# Mutating a minibinder against CEACAM8

The target is an Ig-like C2-type domain of the human cell adhesion molecule CEACAM8.

Target sequence: PDAPTISPSDTYYHAGVNLNLSCHAASNPPSQYSWSVNGTFQQYTQKLFIPNITTKNSGSYACHTTNSATGRNRTTVRMITVS

Starting binder sequence: SDPAVDLIFSALRDEVGRLSEEQLIKISSIISSYGREGMKPEDLARRIAREVRDDPELRRAAKRILRRVLRRARSRRRRAARRIARRGTRLLSQ

This is the structural model for those sequences.
Amino acid sequence: PDAPTISPSDTYYHAGVNLNLSCHAASNPPSQYSWSVNGTFQQYTQKLFIPNITTKNSGSYACHTTNSATGRNRTTVRMITVS
Amino acid sequence: SDPAVDLIFSALRDEVGRLSEEQLIKISSIISSYGREGMKPEDLARRIAREVRDDPELRRAAKRILRRVLRRARSRRRRAARRIARRGTRLLSQ
Repeated sequence: PDAPTISPSDTYYHAGVNLNLSCHAASNPPSQYSWSVNGTFQQYTQKLFIPNITTKNSGSYACHTTNSATGRNRTTVRMITVS
Repeated sequence: SDPAVDLIFSALRDEVGRLSEEQLIKISSIISSYGREGMKPEDLARRIAREVRDDPELRRAAKRILRRVLRRARSRRRRAARRIARRGTRLLSQ
């Protein structure tokens, strides 16, 4: 199975906007999803929503997928700049 | 916004294609800690050097990042960035 994909593909955002990322892995059964930002766990969701971002939100956004049947993990990282 | 954090993340972007996901998470976590923890610039430089010590590829990337920061940190607003980059490149040169 391929690494998950993160959408949208933008890497630059203006401070003050909302960040709305989605992660997708083509798998059957469906993967479990989670997000980490700058190495810190955020939530177990396919979507990551952060309102009113600031420059402190710059960094690595990692989507982790786990196949529940096998326990295998895949990760894709998007580097995001806010300014 | 913190000009040093902004400049360092900007310099990191040039390394994204050369680093693994794990390496990107690690270096970005270290950089982000500067803004959260009230760390002095030299403390960030020491943390970078410590955390990349055992990863030659990441250590080389960190050196490139910091040299890029040093070239770009030309204003008074970027003094902290210059301090981080100057100390960090010295520490990484062994």

Every structure and binding outcome here is a computed prediction, with no measurement behind it.

## Trial 1: D6T

With D6T, the binder is predicted to bind more strongly. Asp6, in its first helix, rests against target Thr55, whereas Thr6 only grazes target Thr55, Val82 and Ser83. Such light contacts do not explain the gain, though a neutral side chain may suit this uncharged patch. The variant becomes the incumbent, the best design so far, on which the next trial builds.

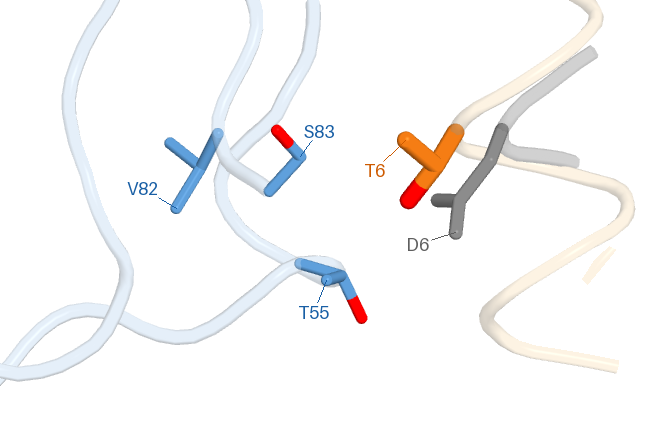
D6T near target Thr55, Val82 and Ser83, with the old side chain gray, the new one orange and target residues blue. Here and below, any dashes link polar atoms that lie close in one sampled model; the description keeps to bonds found in a majority of the models.

## Trial 2: S10R/D14N

Predicted affinity for S10R/D14N is improved. In helix 1, Ser10 only brushes target Thr81, while the longer Arg10 forms a hydrogen bond with target Ser83. Binder position 14 makes no lasting target contact before or after. The new bond is a plausible cause, but the two effects cannot be separated. Both mutations are kept.

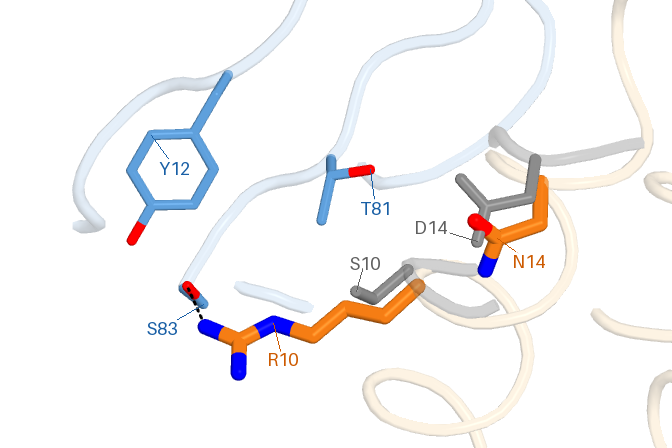
S10R/D14N with target Tyr12, Thr81 and Ser83.

## Trial 3: I25R

The computed outcome of I25R is a large loss of binding. Ile25, in helix 2, lies against target Ala62 and Val77; with arginine there, the binder cannot be placed reliably. A long, charged side chain is probably costly to bury against these nonpolar residues. The incumbent stands.

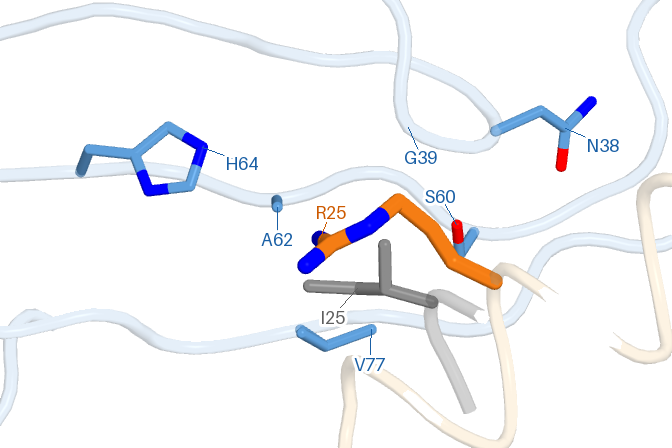
I25R on the earlier pose, with target Ala62, His64 and Val77.

## Trial 4: F9V

If the incumbent receives F9V, it is expected to bind far less strongly. The ring of binder Phe9 covers target Ser58, Gly59 and Met79, and the variant has no dependable binding mode. In this sequence background, the interface may rely on surface that the smaller valine cannot cover. The mutation is set aside.

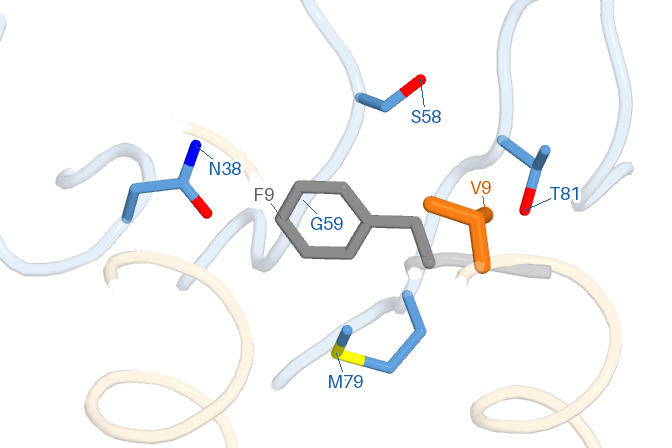
F9V on the earlier pose, with target Ser58, Gly59 and Met79.

## Trial 5: R18D

Modelled affinity for R18D is severely compromised. Arg18, in helix 1, has no persistent contact with the target, yet the variant's placement becomes uncertain. The contacts do not explain this, although reversing the charge might disturb the binder's own structure. Arg18 stays.

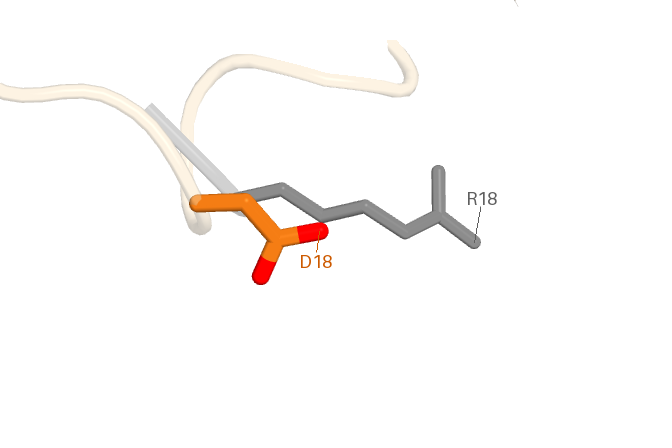
R18D, with no target residue near enough to show.

## Trial 6: L24P

L24P brings a large predicted loss of binding. Binder Leu24 packs against target Met79, and no convincing complex emerges with proline. Proline lacks the backbone NH needed for helical hydrogen bonding, so it probably distorts helix 2 as well as removing a hydrophobic contact. The incumbent is unchanged.

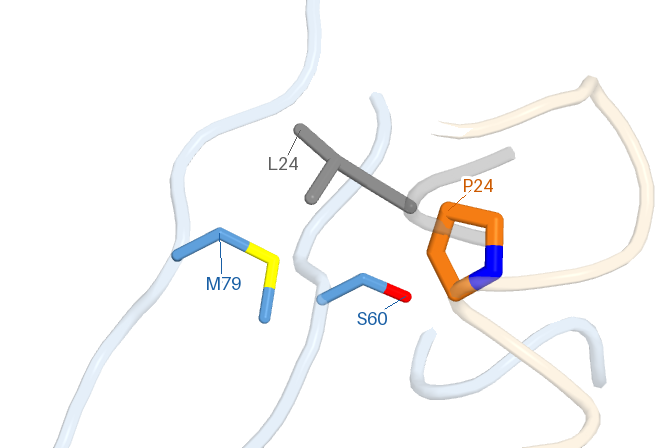
L24P on the earlier pose, with target Ser60 and Met79.

## Trial 7: R13S/E21Y

Carrying R13S/E21Y, the binder is predicted to bind much more weakly. In the incumbent, Arg13 hydrogen-bonds to target Thr11 and Glu21 leans on target Val77. The variant has no well-defined position on the target. Serine may be too short to keep the bond, or tyrosine too bulky for its site, but neither can be blamed alone. Both are discarded.

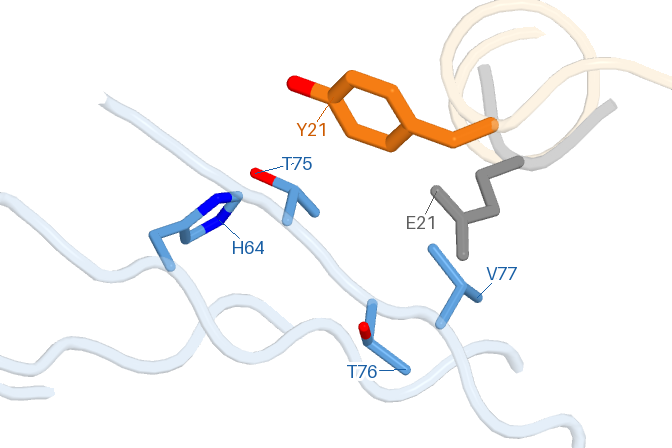
E21Y with target His64, Thr75, Thr76 and Val77.

## Trial 8: E21V

Computed affinity for E21V is improved. Glu21, in helix 2, contacts target Val77, while Val21 sits against both Thr75 and Val77 of the target. A compact nonpolar side chain likely matches their methyl groups and avoids the cost of stripping water from a carboxylate. Binder Ile25 meanwhile loses its packing with target Val77. This variant becomes the incumbent.

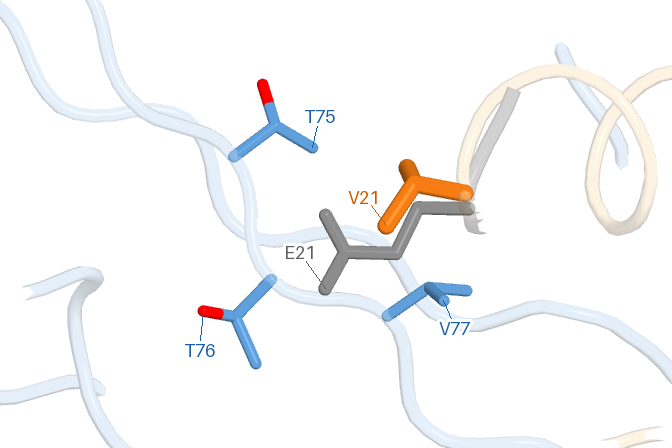
E21V with target Thr75, Thr76 and Val77.

## Trial 9: F9V

The predicted outcome of F9V is a gain in binding. Binder Val9 keeps the contacts that Phe9 makes with target Ser58 and Gly59, and exchanges target Met79 for Thr81. Its neighbors adjust too. Binder Thr6 gains hydrogen bonds to target Ser58 and the backbone of target Val82, binder Arg13 settles against target Met79, and binder Arg10 loses its bond to target Ser83.

The background differs from that of trial 4 only by E21V, so the effect at position 9 depends on position 21. Perhaps a better anchored helix 2 lets helix 1 give up the ring and reseat itself. F9V joins the incumbent.

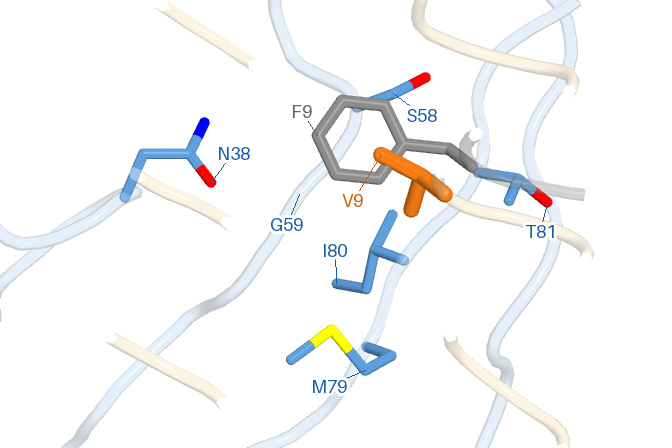
F9V with target Ser58, Gly59, Met79 and Thr81.

## Trial 10: S28N

With S28N, the binder is expected to bind far less strongly. Ser28, in helix 2, hydrogen-bonds to target Asn38 and Ser60, and the variant cannot be positioned with confidence. Asparagine also forms hydrogen bonds, but its larger amide probably cannot reproduce the geometry of a small hydroxyl. Ser28 stays.

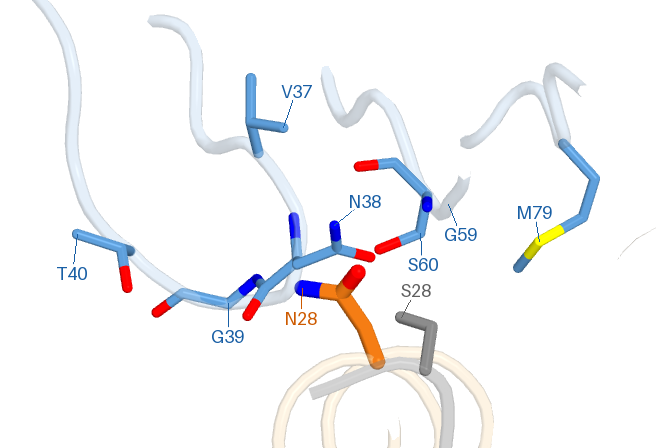
S28N on the earlier pose, with target Asn38, Gly39 and Ser60.

## Trial 11: L12M/V16I

Predicted affinity for L12M/V16I is sharply reduced. Both helix 1 positions touch target Met79 before and after. The losses appear elsewhere: binder Arg13 gives up its hydrogen bond to the backbone of target Thr11, and binder Leu24 no longer packs against target Met79. Longer or bulkier side chains may displace these neighbors, though each mutation's share is unknown. Neither is kept.

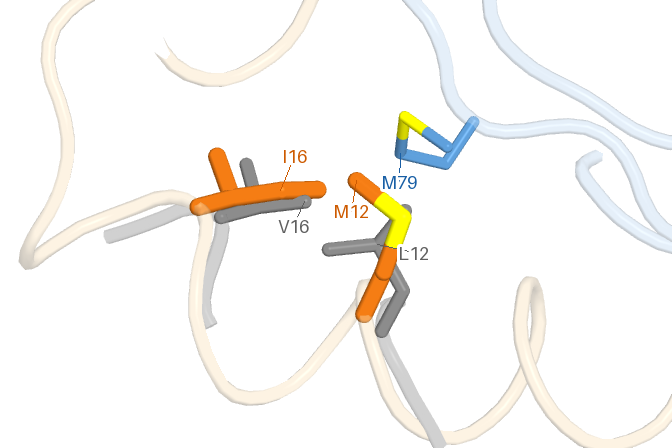
L12M/V16I with target Met79.

## Trial 12: L12H

The modelled result of L12H is a large loss of binding. Binder Leu12 lies against target Met79, and the histidine variant finds no reliable fit. A polar, rigid ring is presumably a poor partner for the hydrophobic methionine. The incumbent keeps Leu12.

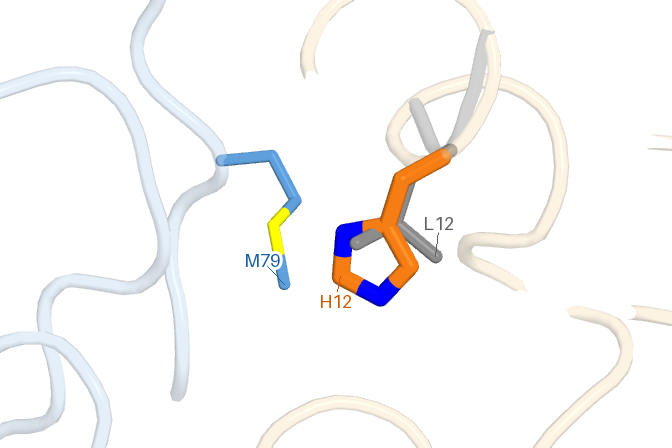
L12H on the earlier pose, with target Met79.

## Trial 13: D2L/S28T

If mutated by D2L/S28T, the binder is predicted to bind much less strongly. Its loop residue Asp2 only skims target Thr55, while its Ser28 bonds to target Asn38 and Ser60. The variant's binding mode is unresolved. Threonine retains a hydroxyl but adds a methyl group that may crowd the site, although D2L could also contribute. Both are dropped.

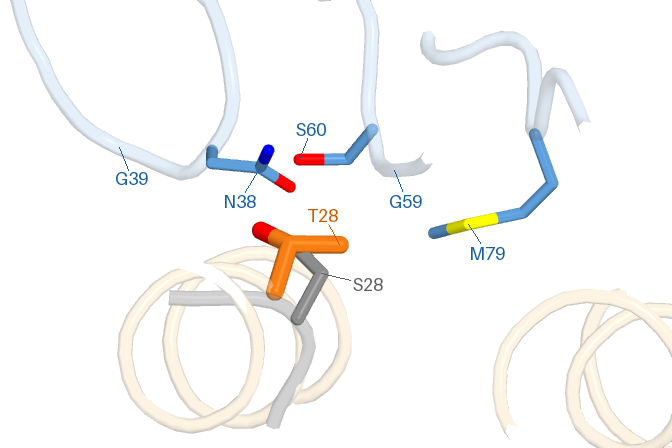
S28T on the earlier pose, with target Asn38, Ser60 and Met79.

## Trial 14: V21H/S29Y

Computed affinity for V21H/S29Y is heavily compromised. In helix 2, Val21 meets target Thr75 and Val77, and Ser29 lightly touches target Asn38. With rings at both positions, no trustworthy complex emerges. Histidine may spoil the nonpolar contact, or tyrosine may lack room. The incumbent stands.

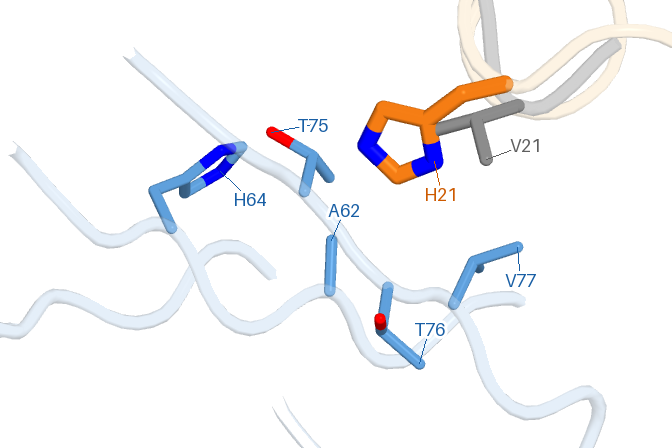
V21H on the earlier pose, with target His64, Thr75 and Val77.

## Trial 15: R13L

R13L leads to a steep loss of predicted binding. Binder Arg13 hydrogen-bonds to both the side chain and backbone of target Thr11, and packs against target Thr11 and Met79. The variant has no settled placement. Leucine offers nonpolar surface but is shorter and has no side-chain donors, which suggests that arginine's reach and polar tip matter. Arg13 stays.

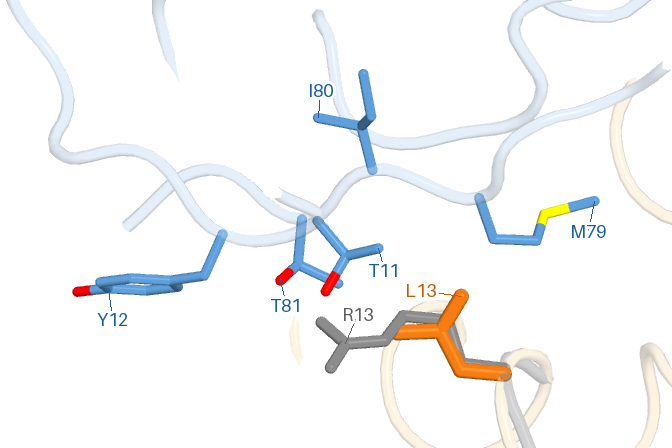
R13L on the earlier pose, with target Thr11, Met79 and Thr81.

## Trial 16: R13F/S28E

With R13F/S28E, the binder is expected to bind far more weakly. The pair replaces the hydrogen-bonding partners of target Thr11 and of target Asn38 and Ser60, leaving the complex ill defined. Phenylalanine cannot supply arginine's bonds, and glutamate brings length and charge to serine's site. Either might suffice for the loss, and neither is kept.

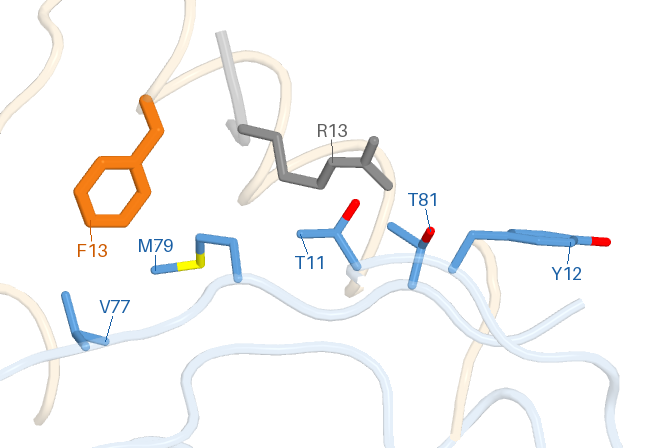
R13F on the earlier pose, with target Thr11, Tyr12 and Met79.

## Trial 17: L24M

Modelled affinity for L24M is greatly reduced. Binder Leu24 rests on target Val77 and Met79, whereas Met24 holds no consistent target contact. Binder Arg13 also loses its bond to the backbone of target Thr11. Both side chains are hydrophobic, so leucine's branched shape seems to matter for seating the binder. Leu24 is retained.

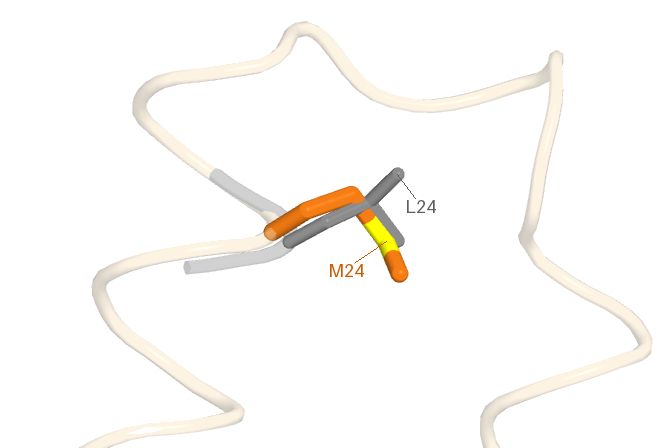
L24M with the old binder laid onto the new pose and no target residue near enough to show.

## Trial 18: S29D

The computed outcome of S29D is a large loss of binding. Binder Ser29 makes only glancing contact with target Asn38, yet the variant cannot be placed dependably. So slight a contact hardly explains the result, though a negative charge may be unwelcome at this edge. The incumbent is unchanged.

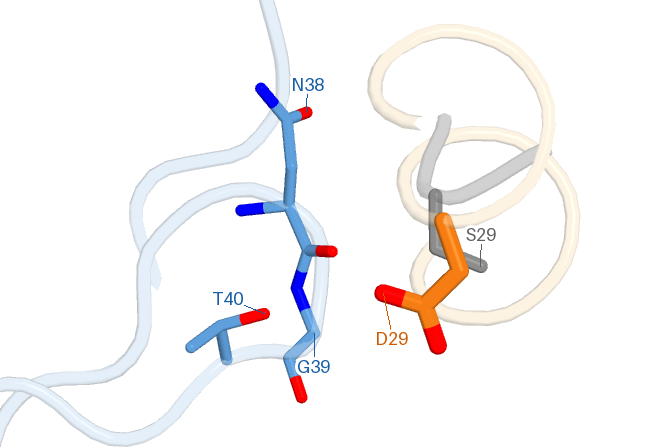
S29D on the earlier pose, with target Asn38, Gly39 and Thr40.

## Trial 19: S28Q

Given S28Q, the binder is predicted to bind much less strongly. Glutamine replaces the hydroxyl that bonds to target Asn38 and Ser60, and no clear binding mode remains. Every replacement tried here is larger than serine, which suggests a tight site where polarity alone is insufficient. Ser28 stays.

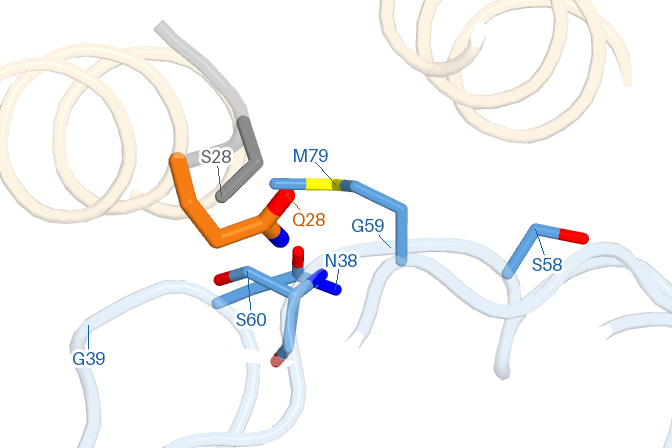
S28Q on the earlier pose, with target Asn38, Gly59 and Ser60.

## The resulting design and what the target wants

The best design is the incumbent from trial 9, carrying D6T/F9V/S10R/D14N/E21V. It is predicted to bind far better than the starting binder, and its interface is modelled with confidence.

Final binder sequence: SDPAVTLIVRALRNEVGRLSVEQLIKISSIISSYGREGMKPEDLARRIAREVRDDPELRRAAKRILRRVLRRARSRRRRAARRIARRGTRLLSQ

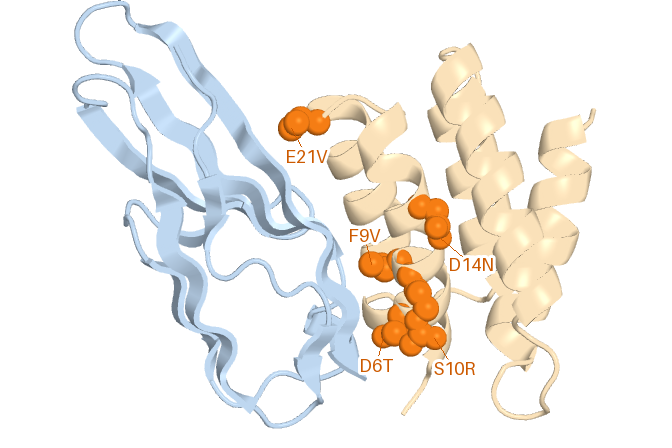
The whole final complex, with the target pale blue, the binder pale orange and side chains that differ from the start as orange spheres.

The predictions favor two helices presenting closely fitted aliphatic side chains to the target's strands. Binder Leu12, Val16 and Leu24 gather around target Met79, with Leu24 also reaching target Val77. A compact Val21 on the binder covers target Thr75 and Val77. Once it is present, valine is also preferred to phenylalanine at binder position 9, against target Ser58, Gly59 and Thr81.

Around this nonpolar center, the predictions favor specific polar partners. Binder Thr6 bonds to target Ser58 and the Val82 backbone, and the long binder Arg13 reaches target Thr11. The small hydroxyl of binder Ser28 bonds to target Asn38 and Ser60, with binder Ser32 resting against the same asparagine.

The predictions disfavor enlarging binder Ser28, replacing Arg13, or putting histidine at position 12, proline or methionine at 24, arginine at 25, or aspartate at 18 or 29. Even conservative substitutions around target Met79 can be costly, so shape appears to count alongside hydrophobicity.